The target is a bacterial DUF721 domain-containing protein.

Target sequence: MRSKNTIHIADLLKRVLGDRKFRQGVRKAEIALHWNEIVGPEIASRTRPVQLFRGRLIVECDHDVWRTELTFLKPEILKRIAEVEGEGAVKEIFLK

Starting binder sequence: NEDLRIMRELLERYKRAKERGAEGVDEMKELFSRFMDNLKRIARKEGQPDSFSSIDAFEAYMLGIIPTADGRPEAAEALEMILEALEEEARQ

In silico complex, binder last:
Amino acid sequence: MRSKNTIHIADLLKRVLGDRKFRQGVRKAEIALHWNEIVGPEIASRTRPVQLFRGRLIVECDHDVWRTELTFLKPEILKRIAEVEGEGAVKEIFLK
Amino acid sequence: NEDLRIMRELLERYKRAKERGAEGVDEMKELFSRFMDNLKRIARKEGQPDSFSSIDAFEAYMLGIIPTADGRPEAAEALEMILEALEEEARQ
């Protein structure tokens, strides 16, 4: 070895994930920050977004009754997310 | 390199926890975070404090997907790729 190149760790992480996946983590965090405004305080106290992947937002619910209520509200929730994060940020919501 | 040996051990423990599926998630998260702590240690030693925010963002994303069946192996693969790159650098 005639020379040594030090890897820039931030660049390595971006290559490992790709820029799109890295930005998805930031976007999920922003949705979570606005979650109370998006779904209202009643639902927000019982749910939380846990993952955003390829337009799919995974939401964890504390109890089955909130899954049912959230299911009815999905179209309105998607519209409000689009107002906050832009069209196409979230295409569908999955409840777990 | 002591940091790299520790990171390799953390990755192997992560892989063993992964075999337990959902029951291993809390352990996988802890091992992932310890791996990231060692990565920050390397970044500090190499004069790269500008990498800390990228390490934090990477960790936040990966900790969010580890609970899922698809995310646990994805996180293992990511750790392997990071460590292989650093081990290759150390051999040069």
């Amino acid at each position: 070895m005639r020379s040594k190149n030090t890897i820039h760790i931030a660049d390595l992480l971006k290559r490992v994930l790709g820029d799109r996946k890295f930005r998805q983590g930031v976007r999920k965090a922003e949705i979570a920050l606005h979650w109370n405004e998006i779904v209202g305080p009643e639902i927000a106290s019982r749910t939380r977004p846990v993952q955003l992947f390829r337009g799919r937002l995974i939401v964890e619910c504390d109890h089955d009754v909130w899954r049912t209520e959230l299911t009815f509200l999905k179209p309105e929730i998607l519209k409000r997310i689009a107002e906050v994060e832009g069209e196409g940020a979230v295409k569908e919501i999955f409840l777990k | 390199n002591e940091d790299l040996r520790i990171m390799r051990e953390l990755l192997e423990r992560y892989k063993r926890a992964k075999e337990r599926g959902a029951e291993g998630v809390d352990e996988m998260k802890e091992l992932f975070s310890r791996f990231m702590d060692n990565l920050k240690r390397i970044a500090r030693k190499e004069g790269q404090p500008d990498s800390f925010s990228s390490i934090d963002a990477f960790e936040a994303y990966m900790l969010g997907i580890i609970p899922t069946a698809d995310g646990r192996p994805e996180a293992a693969e990511a750790l392997e790729m990071i460590l292989e790159a650093l081990e290759e650098e150390a051999r040069q």

All structures and binding effects here are predictions from computer-modelled interfaces, not measurements.

The first mutant changes the binder's glutamine 92 to tyrosine. What this does, basically, is reduce predicted binding. Gln92 sits at the tip of the chain with no lasting hold on the target, and the tyrosine version cannot be placed reliably, so the contacts offer no explanation. The starting design is kept.

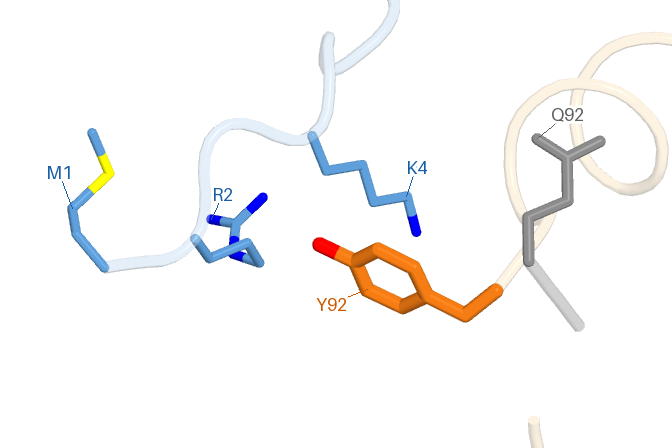
Glutamine 92 to tyrosine, with the old side chain in gray, the new one in orange, and target Met1, Arg2 and Lys4 in blue. These views use one predicted model apiece and draw its polar contacts as dashes; the text follows the consensus of the predictions, so the two can differ.

Here threonine 68 to valine, in a binder loop, raises predicted binding sharply. The threonine has no settled partner, whereas the valine rests against target Ala29. Trading a hydroxyl for a methyl plausibly suits that small nonpolar surface. The whole binder also shifts: its Tyr61 gains a hydrogen bond to target Glu30 and its Met62 reaches target Phe22, while its Leu39 leaves target Leu13. The benefit may therefore come partly from the new seating. This mutant becomes the best design so far.

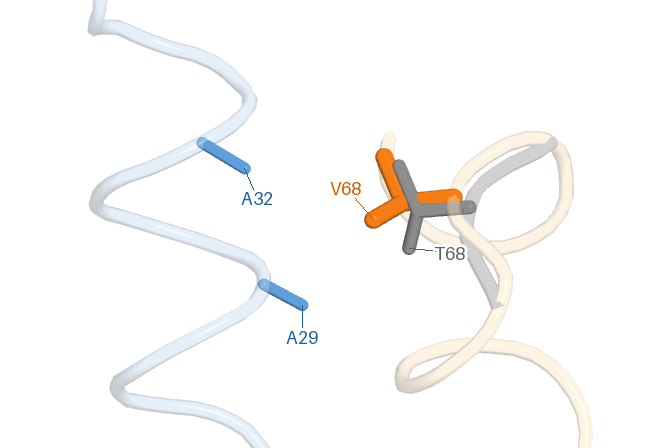
Threonine 68 to valine beside target Ala29 and Ala32, with the old binder laid onto the new pose.

Relative to the best design so far, methionine 81 to arginine, in the binder's fourth helix, makes the modelled interaction weaker. Methionine lies against target Val16 and Asp19. Arginine keeps only Val16 and forms no salt bridge with the aspartate, so it probably leaves an unpaired charge beside a hydrophobic patch. The pose moves as well, undoing the recently gained contacts with target Glu30 and Phe22. Methionine stays.

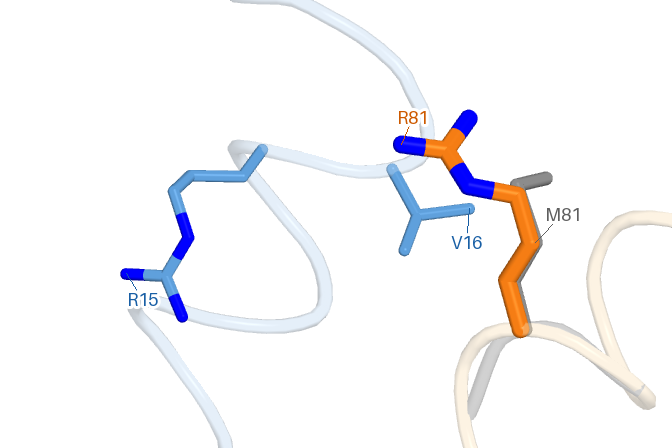
Methionine 81 to arginine near target Arg15 and Val16, with the old binder superposed on the new pose.

Here glutamate 89 to aspartate, near the end of the same helix, is examined. Predicted binding is diminished by it. The glutamate lies along target Asn5, Thr6 and Ile7 and hydrogen-bonds to the backbone of Thr6 and Ile7. Aspartate, a methylene shorter, merely touches Ile7, and elsewhere binder Asp70 comes away from target Lys28. Losing the hold on the backbone seems the likely cost, and the mutant is set aside.

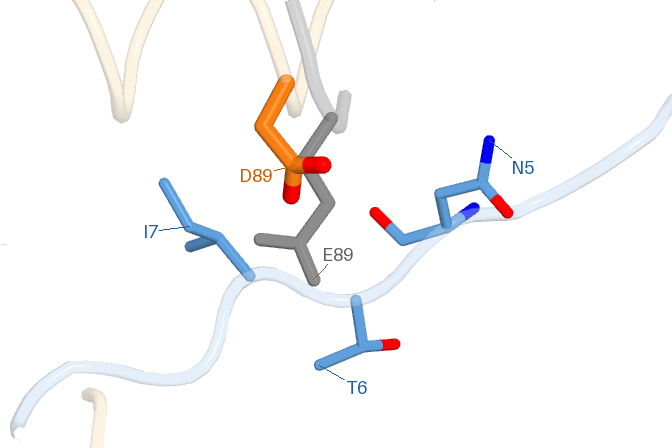
Glutamate 89 to aspartate alongside target Asn5, Thr6 and Ile7.

What tyrosine 61 to arginine does, in the binder's third helix, is boost predicted binding. The tyrosine contacts target Leu17, Phe22 and Glu30, with a hydrogen bond to the glutamate. Arginine exchanges all this for a salt bridge to Glu30, which suggests that a complementary charge is worth more here than a ring. Nearby, binder Met62 picks up target Val26, and binder Ile65 takes over target Ala29 from Val68. Arg61 is carried forward.

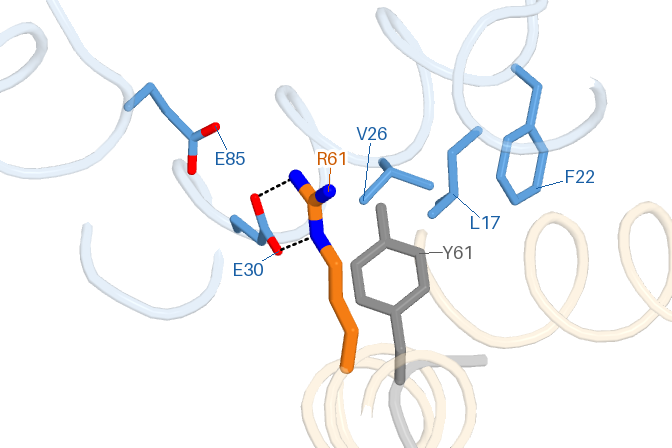
Tyrosine 61 to arginine among target Leu17, Phe22, Val26, Glu30 and Glu85.

Here glycine 64 to lysine, a turn further along the third helix, keeps predicted binding about steady. The glycine only grazes target Leu33, and the lysine does no more, so the added length and charge apparently find little to work with. The best design so far is unchanged.

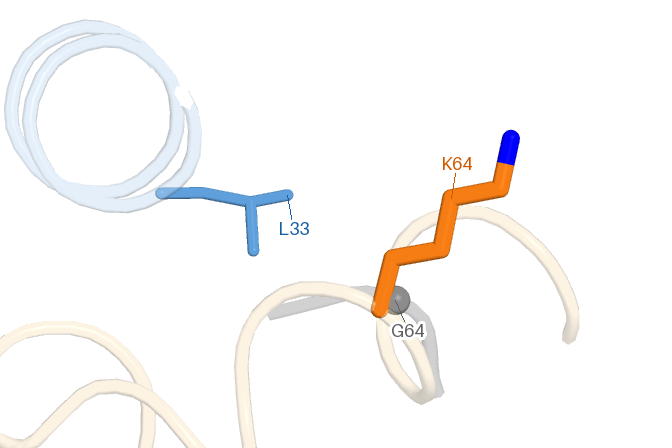
Glycine 64 to lysine next to target Leu33.

The next mutant combines serine 51 to lysine, serine 54 to tryptophan, glutamate 74 to histidine and glutamate 89 to tryptophan. Relative to the best design so far, its computed interaction is weaker. In the binder's third helix, Lys51 stays against target Ile9 and Ala10 but lacks the serine's hydrogen bond to the Ala10 backbone, while Trp54 adds contact with target Lys14. In the fourth, His74 meets target Gly25 as the glutamate does, and Trp89 bonds to the target backbone at Asn5 instead of Thr6 and Ile7. The lost hydrogen bonds may outweigh the new packing, though no replacement can be blamed individually. None is kept.

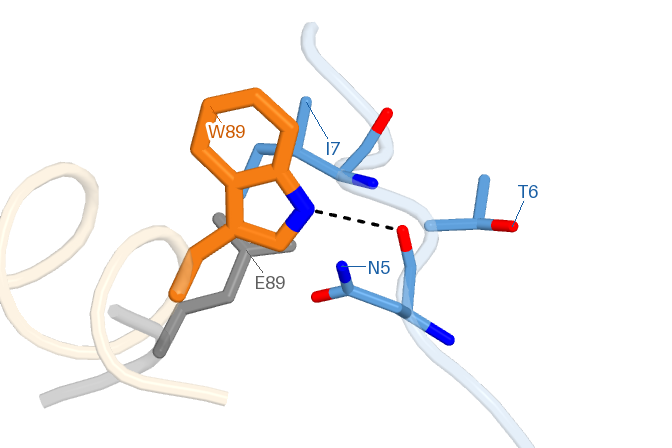
Glutamate 89 to tryptophan by target Asn5, Thr6 and Ile7.

Here serine 51 to valine is examined alone, and it diminishes predicted binding. Valine still sits against target Ile9 and Ala10, but the hydrogen bond to the Ala10 backbone disappears, as it does with lysine. Binder Ile42 also leaves target Ile9, and binder Glu46 and Asp50 lose their hydrogen bonds to target Thr6 and His8, respectively. My reading is that the small hydroxyl helps seat this whole corner. Serine remains.

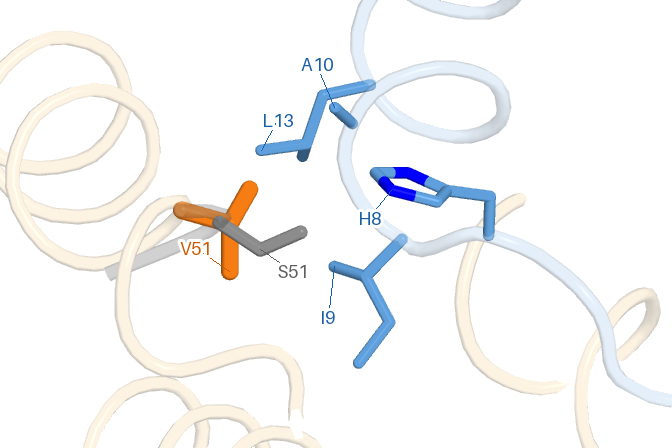
Serine 51 to valine with target His8, Ile9, Ala10 and Leu13.

What alanine 43 to methionine does, in the binder's second helix, is reduce expected binding. Alanine hardly reaches target Ile9, and methionine makes proper contact with it. Yet binder Ile42 loses that same residue, and the hydrogen bonds to target Thr6 and His8 from binder Glu46 and Asp50 vanish again. The longer side chain probably crowds a site that is already well filled, and the design keeps its alanine.

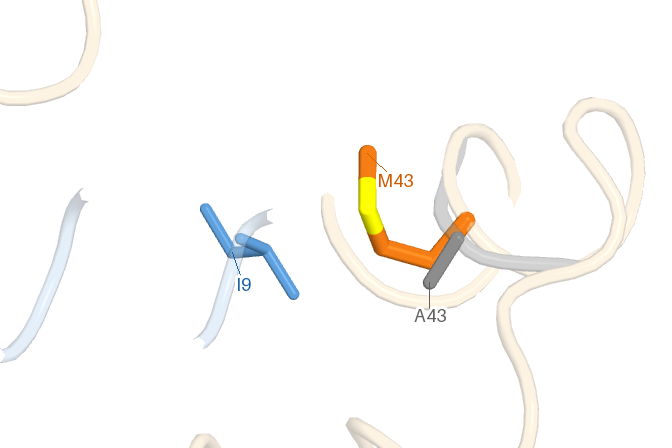
Alanine 43 to methionine beside target Ile9.

Here aspartate 50 to serine, isoleucine 55 to phenylalanine, methionine 81 to valine and glutamine 92 to leucine together lower predicted binding steeply. In the binder's third helix, Ser50 drops the hydrogen bond to target His8, while Phe55 keeps target Ile9 and Leu13 and adds Ala10. Binder Val81 only brushes target Val16, where methionine covers both Val16 and Phe22, and binder Leu92 finds no regular partner. Shortening positions 50 and 81 is a reasonable suspect, but the effects cannot be separated. The set is discarded.

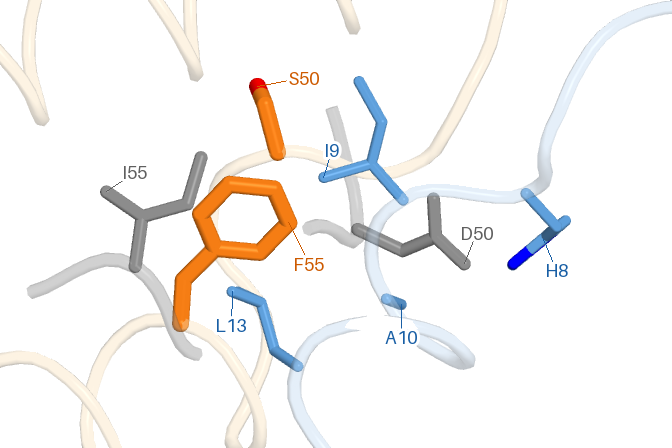
Isoleucine 55 to phenylalanine and aspartate 50 to serine, with target His8, Ile9, Ala10 and Leu13.

Relative to the best design so far, glutamine 48 to asparagine makes the predicted interaction neither appreciably stronger nor weaker. This binder loop residue still touches target His8, but no longer hydrogen-bonds to the backbone of Ile7 and Ile9. The contacts do not explain why that costs so little. Binder Ile42 again leaves target Ile9 and binder Glu46 loses its bond to Thr6, but the bond from binder Asp50 to His8 survives, hinting that it is the more important loss in the Val51 and Met43 mutants. Gln48 stays.

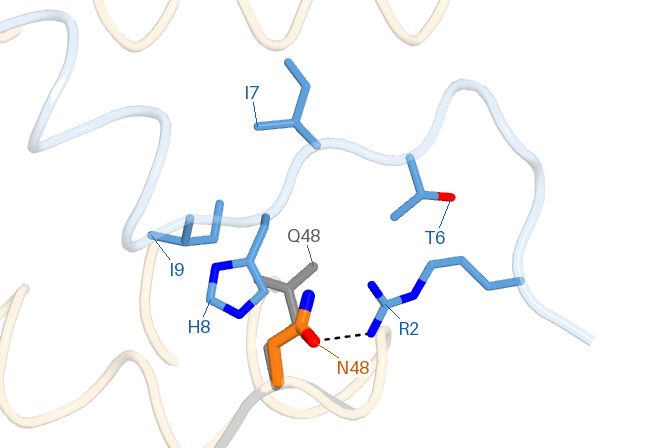
Glutamine 48 to asparagine near target Thr6, Ile7, His8 and Ile9.

Here glycine 64 to lysine, glutamate 74 to methionine, glutamate 77 to lysine and glutamate 89 to aspartate are examined together. Predicted binding is enhanced by them. On the binder's fourth helix, Glu74 touches only target Gly25, whereas methionine spreads across Phe22, Gly25 and Val26. Binder Lys77 settles against Phe22, which the glutamate scarcely reaches, and binder Lys64 still just skims target Leu33. Binder Asp89 gives up target Asn5 and Thr6 but this time retains the hydrogen bond to the Ile7 backbone. Since Lys64 alone is neutral and Asp89 alone is unfavorable in an earlier design, better coverage around Phe22 is the likeliest explanation, although neither position 74 nor 77 is isolated. All four replacements are carried forward.

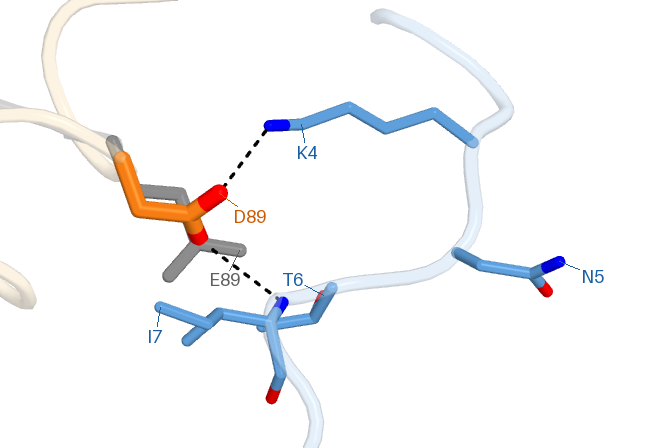
Glutamate 89 to aspartate with target Lys4, Asn5, Thr6 and Ile7.

Now take arginine 61 to leucine, methionine 81 to leucine, aspartate 89 to tyrosine and glutamine 92 to asparagine. What they do, basically, is greatly reduce predicted binding. Binder Leu61 touches target Val26 but cannot form the salt bridge to Glu30. Binder Leu81 holds target Val16 while losing Asp19 and Phe22, and binder Tyr89 lies against target Thr6 and Ile7 without the backbone hydrogen bond. Position 92 remains unengaged. Binder Lys64 steps in to pair with Glu30, but that apparently cannot offset the combined losses, and the mutant is dropped.

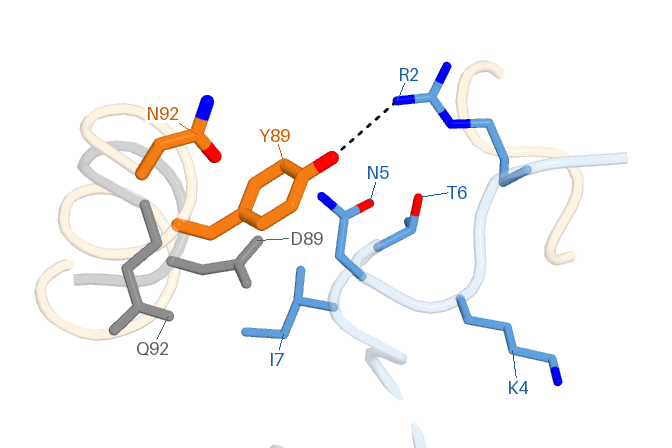
Aspartate 89 to tyrosine and glutamine 92 to asparagine, near target Lys4, Asn5, Thr6 and Ile7.

Here leucine 39 to tryptophan, glutamine 48 to tyrosine, isoleucine 65 to methionine and lysine 77 to tryptophan lower computed binding by a wide margin. Locally, the rings gain ground. Trp39, in the binder's second helix, extends from target Ile9 to Leu12 and Leu13, binder Tyr48 bonds to the target backbone at Ile7 and His8, and binder Trp77 adds a hydrogen bond to target Asp19. However, binder Met65 loses target Ala29, and binder Ile42, Glu46 and Asp50 give up contacts with target Ile9, Thr6 and His8. So much added bulk may disturb the existing fit. None of it is retained.

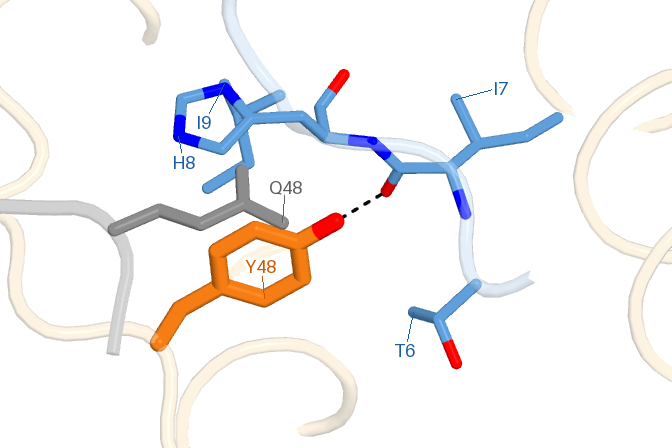
Glutamine 48 to tyrosine against target Thr6, Ile7, His8 and Ile9.

Relative to the best design so far, aspartate 89 to glutamine leaves the modelled interaction about as strong. Both side chains touch target Ile7 and hydrogen-bond to its backbone, and glutamine also reaches Thr6. This suggests that the backbone bond matters more at this position than the charge or a little extra packing. Aspartate stays.

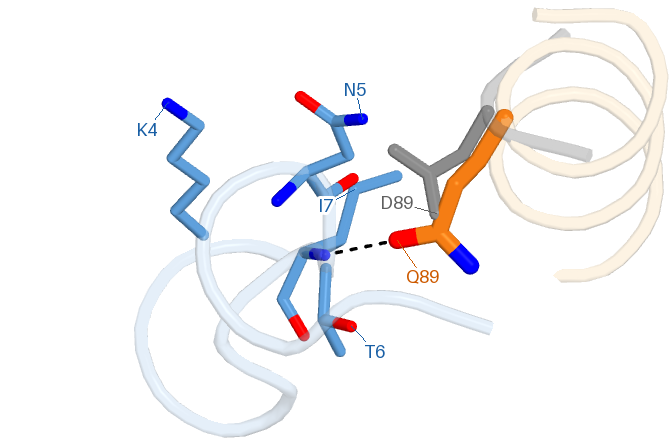
Aspartate 89 to glutamine beside target Lys4, Asn5, Thr6 and Ile7.

Here serine 51 to arginine, methionine 62 to leucine, valine 68 to tyrosine and methionine 81 to tryptophan are examined. Predicted binding is much diminished by them. Binder Arg51 loses target Ile9 and the bond to the Ala10 backbone, and binder Leu62 keeps target Phe22 but not Val26. Binder Tyr68 adds target Ala32 to Leu33, while binder Trp81 trades target Phe22 for Arg15. With binder Asp50 also losing its bond to His8 and Met74 leaving Val26, both ends of the interface seem to suffer, though each replacement's share is unknown. The set is not adopted.

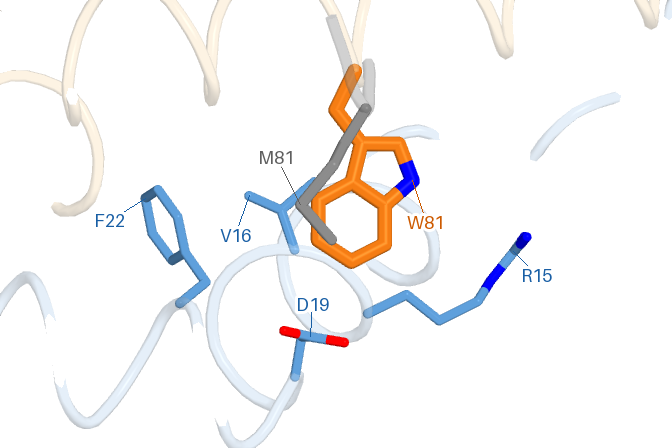
Methionine 81 to tryptophan among target Arg15, Val16, Asp19 and Phe22.

Consider isoleucine 55 to valine, methionine 81 to asparagine, isoleucine 82 to proline and glutamine 92 to leucine. What they do is cut predicted binding severely. Beforehand, binder Ile55 and Ile82 both meet target Leu13, and binder Met81 covers target Val16, Asp19 and Phe22. The mutant yields no trustworthy arrangement of the complex, so there are no new contacts to read. On general grounds, proline could disrupt the fourth helix, and the smaller side chains at 55 and 81 would thin the hydrophobic face. These replacements are left behind.

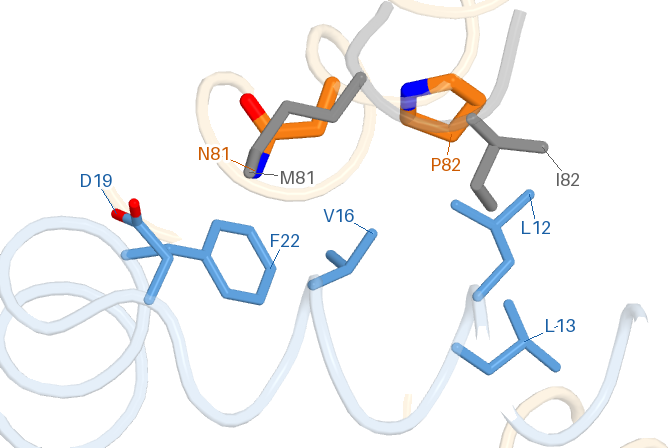
Methionine 81 to asparagine and isoleucine 82 to proline, laid onto the earlier design's pose, with target Leu12, Leu13, Val16, Asp19 and Phe22.

The best design overall carries tyrosine 61 to arginine, glycine 64 to lysine, threonine 68 to valine, glutamate 74 to methionine, glutamate 77 to lysine and glutamate 89 to aspartate. It is predicted to bind far better than the starting design, with a confidently modelled interface.

Final binder sequence: NEDLRIMRELLERYKRAKERGAEGVDEMKELFSRFMDNLKRIARKEGQPDSFSSIDAFEARMLKIIPVADGRPMAAKALEMILEALEEDARQ

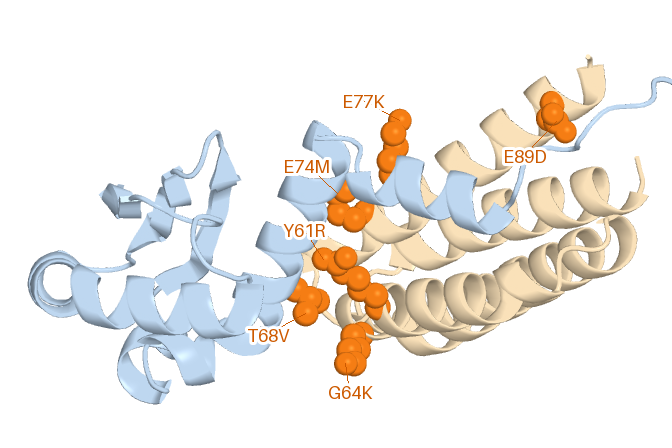
The whole final complex, with the target in pale blue, the binder in pale orange and the side chains that differ from the start as orange spheres.

The predictions favor a broad hydrophobic face with polar anchors at its edges. Binder Leu39, Ile42, Ile55, Phe58, Ile82, Ala85 and Leu86 cover the target's nonpolar residues from Ile9 to Leu17. Flexible methionines at binder positions 62, 74 and 81, helped by Lys77, surround target Phe22, while aliphatic Ile65 and Val68 extend the coverage to target Ala29 and Leu33. For anchors, the models favor arginine at 61 opposite target Glu30, serine at 51 for the Ala10 backbone, probably aspartate at 50 for His8, and a polar side chain at 89 that can bond to the Ile7 backbone. Binder Asp70 also pairs with target Lys28, though it is never varied.

The predictions argue against arginine at 81, extra bulk at 43 and loss of the hydroxyl at 51. Less certainly, since these changes come in groups, they also discourage loading the interface with large aromatics or putting proline in the fourth helix. A new contact seems to help only when the surrounding anchors stay in place.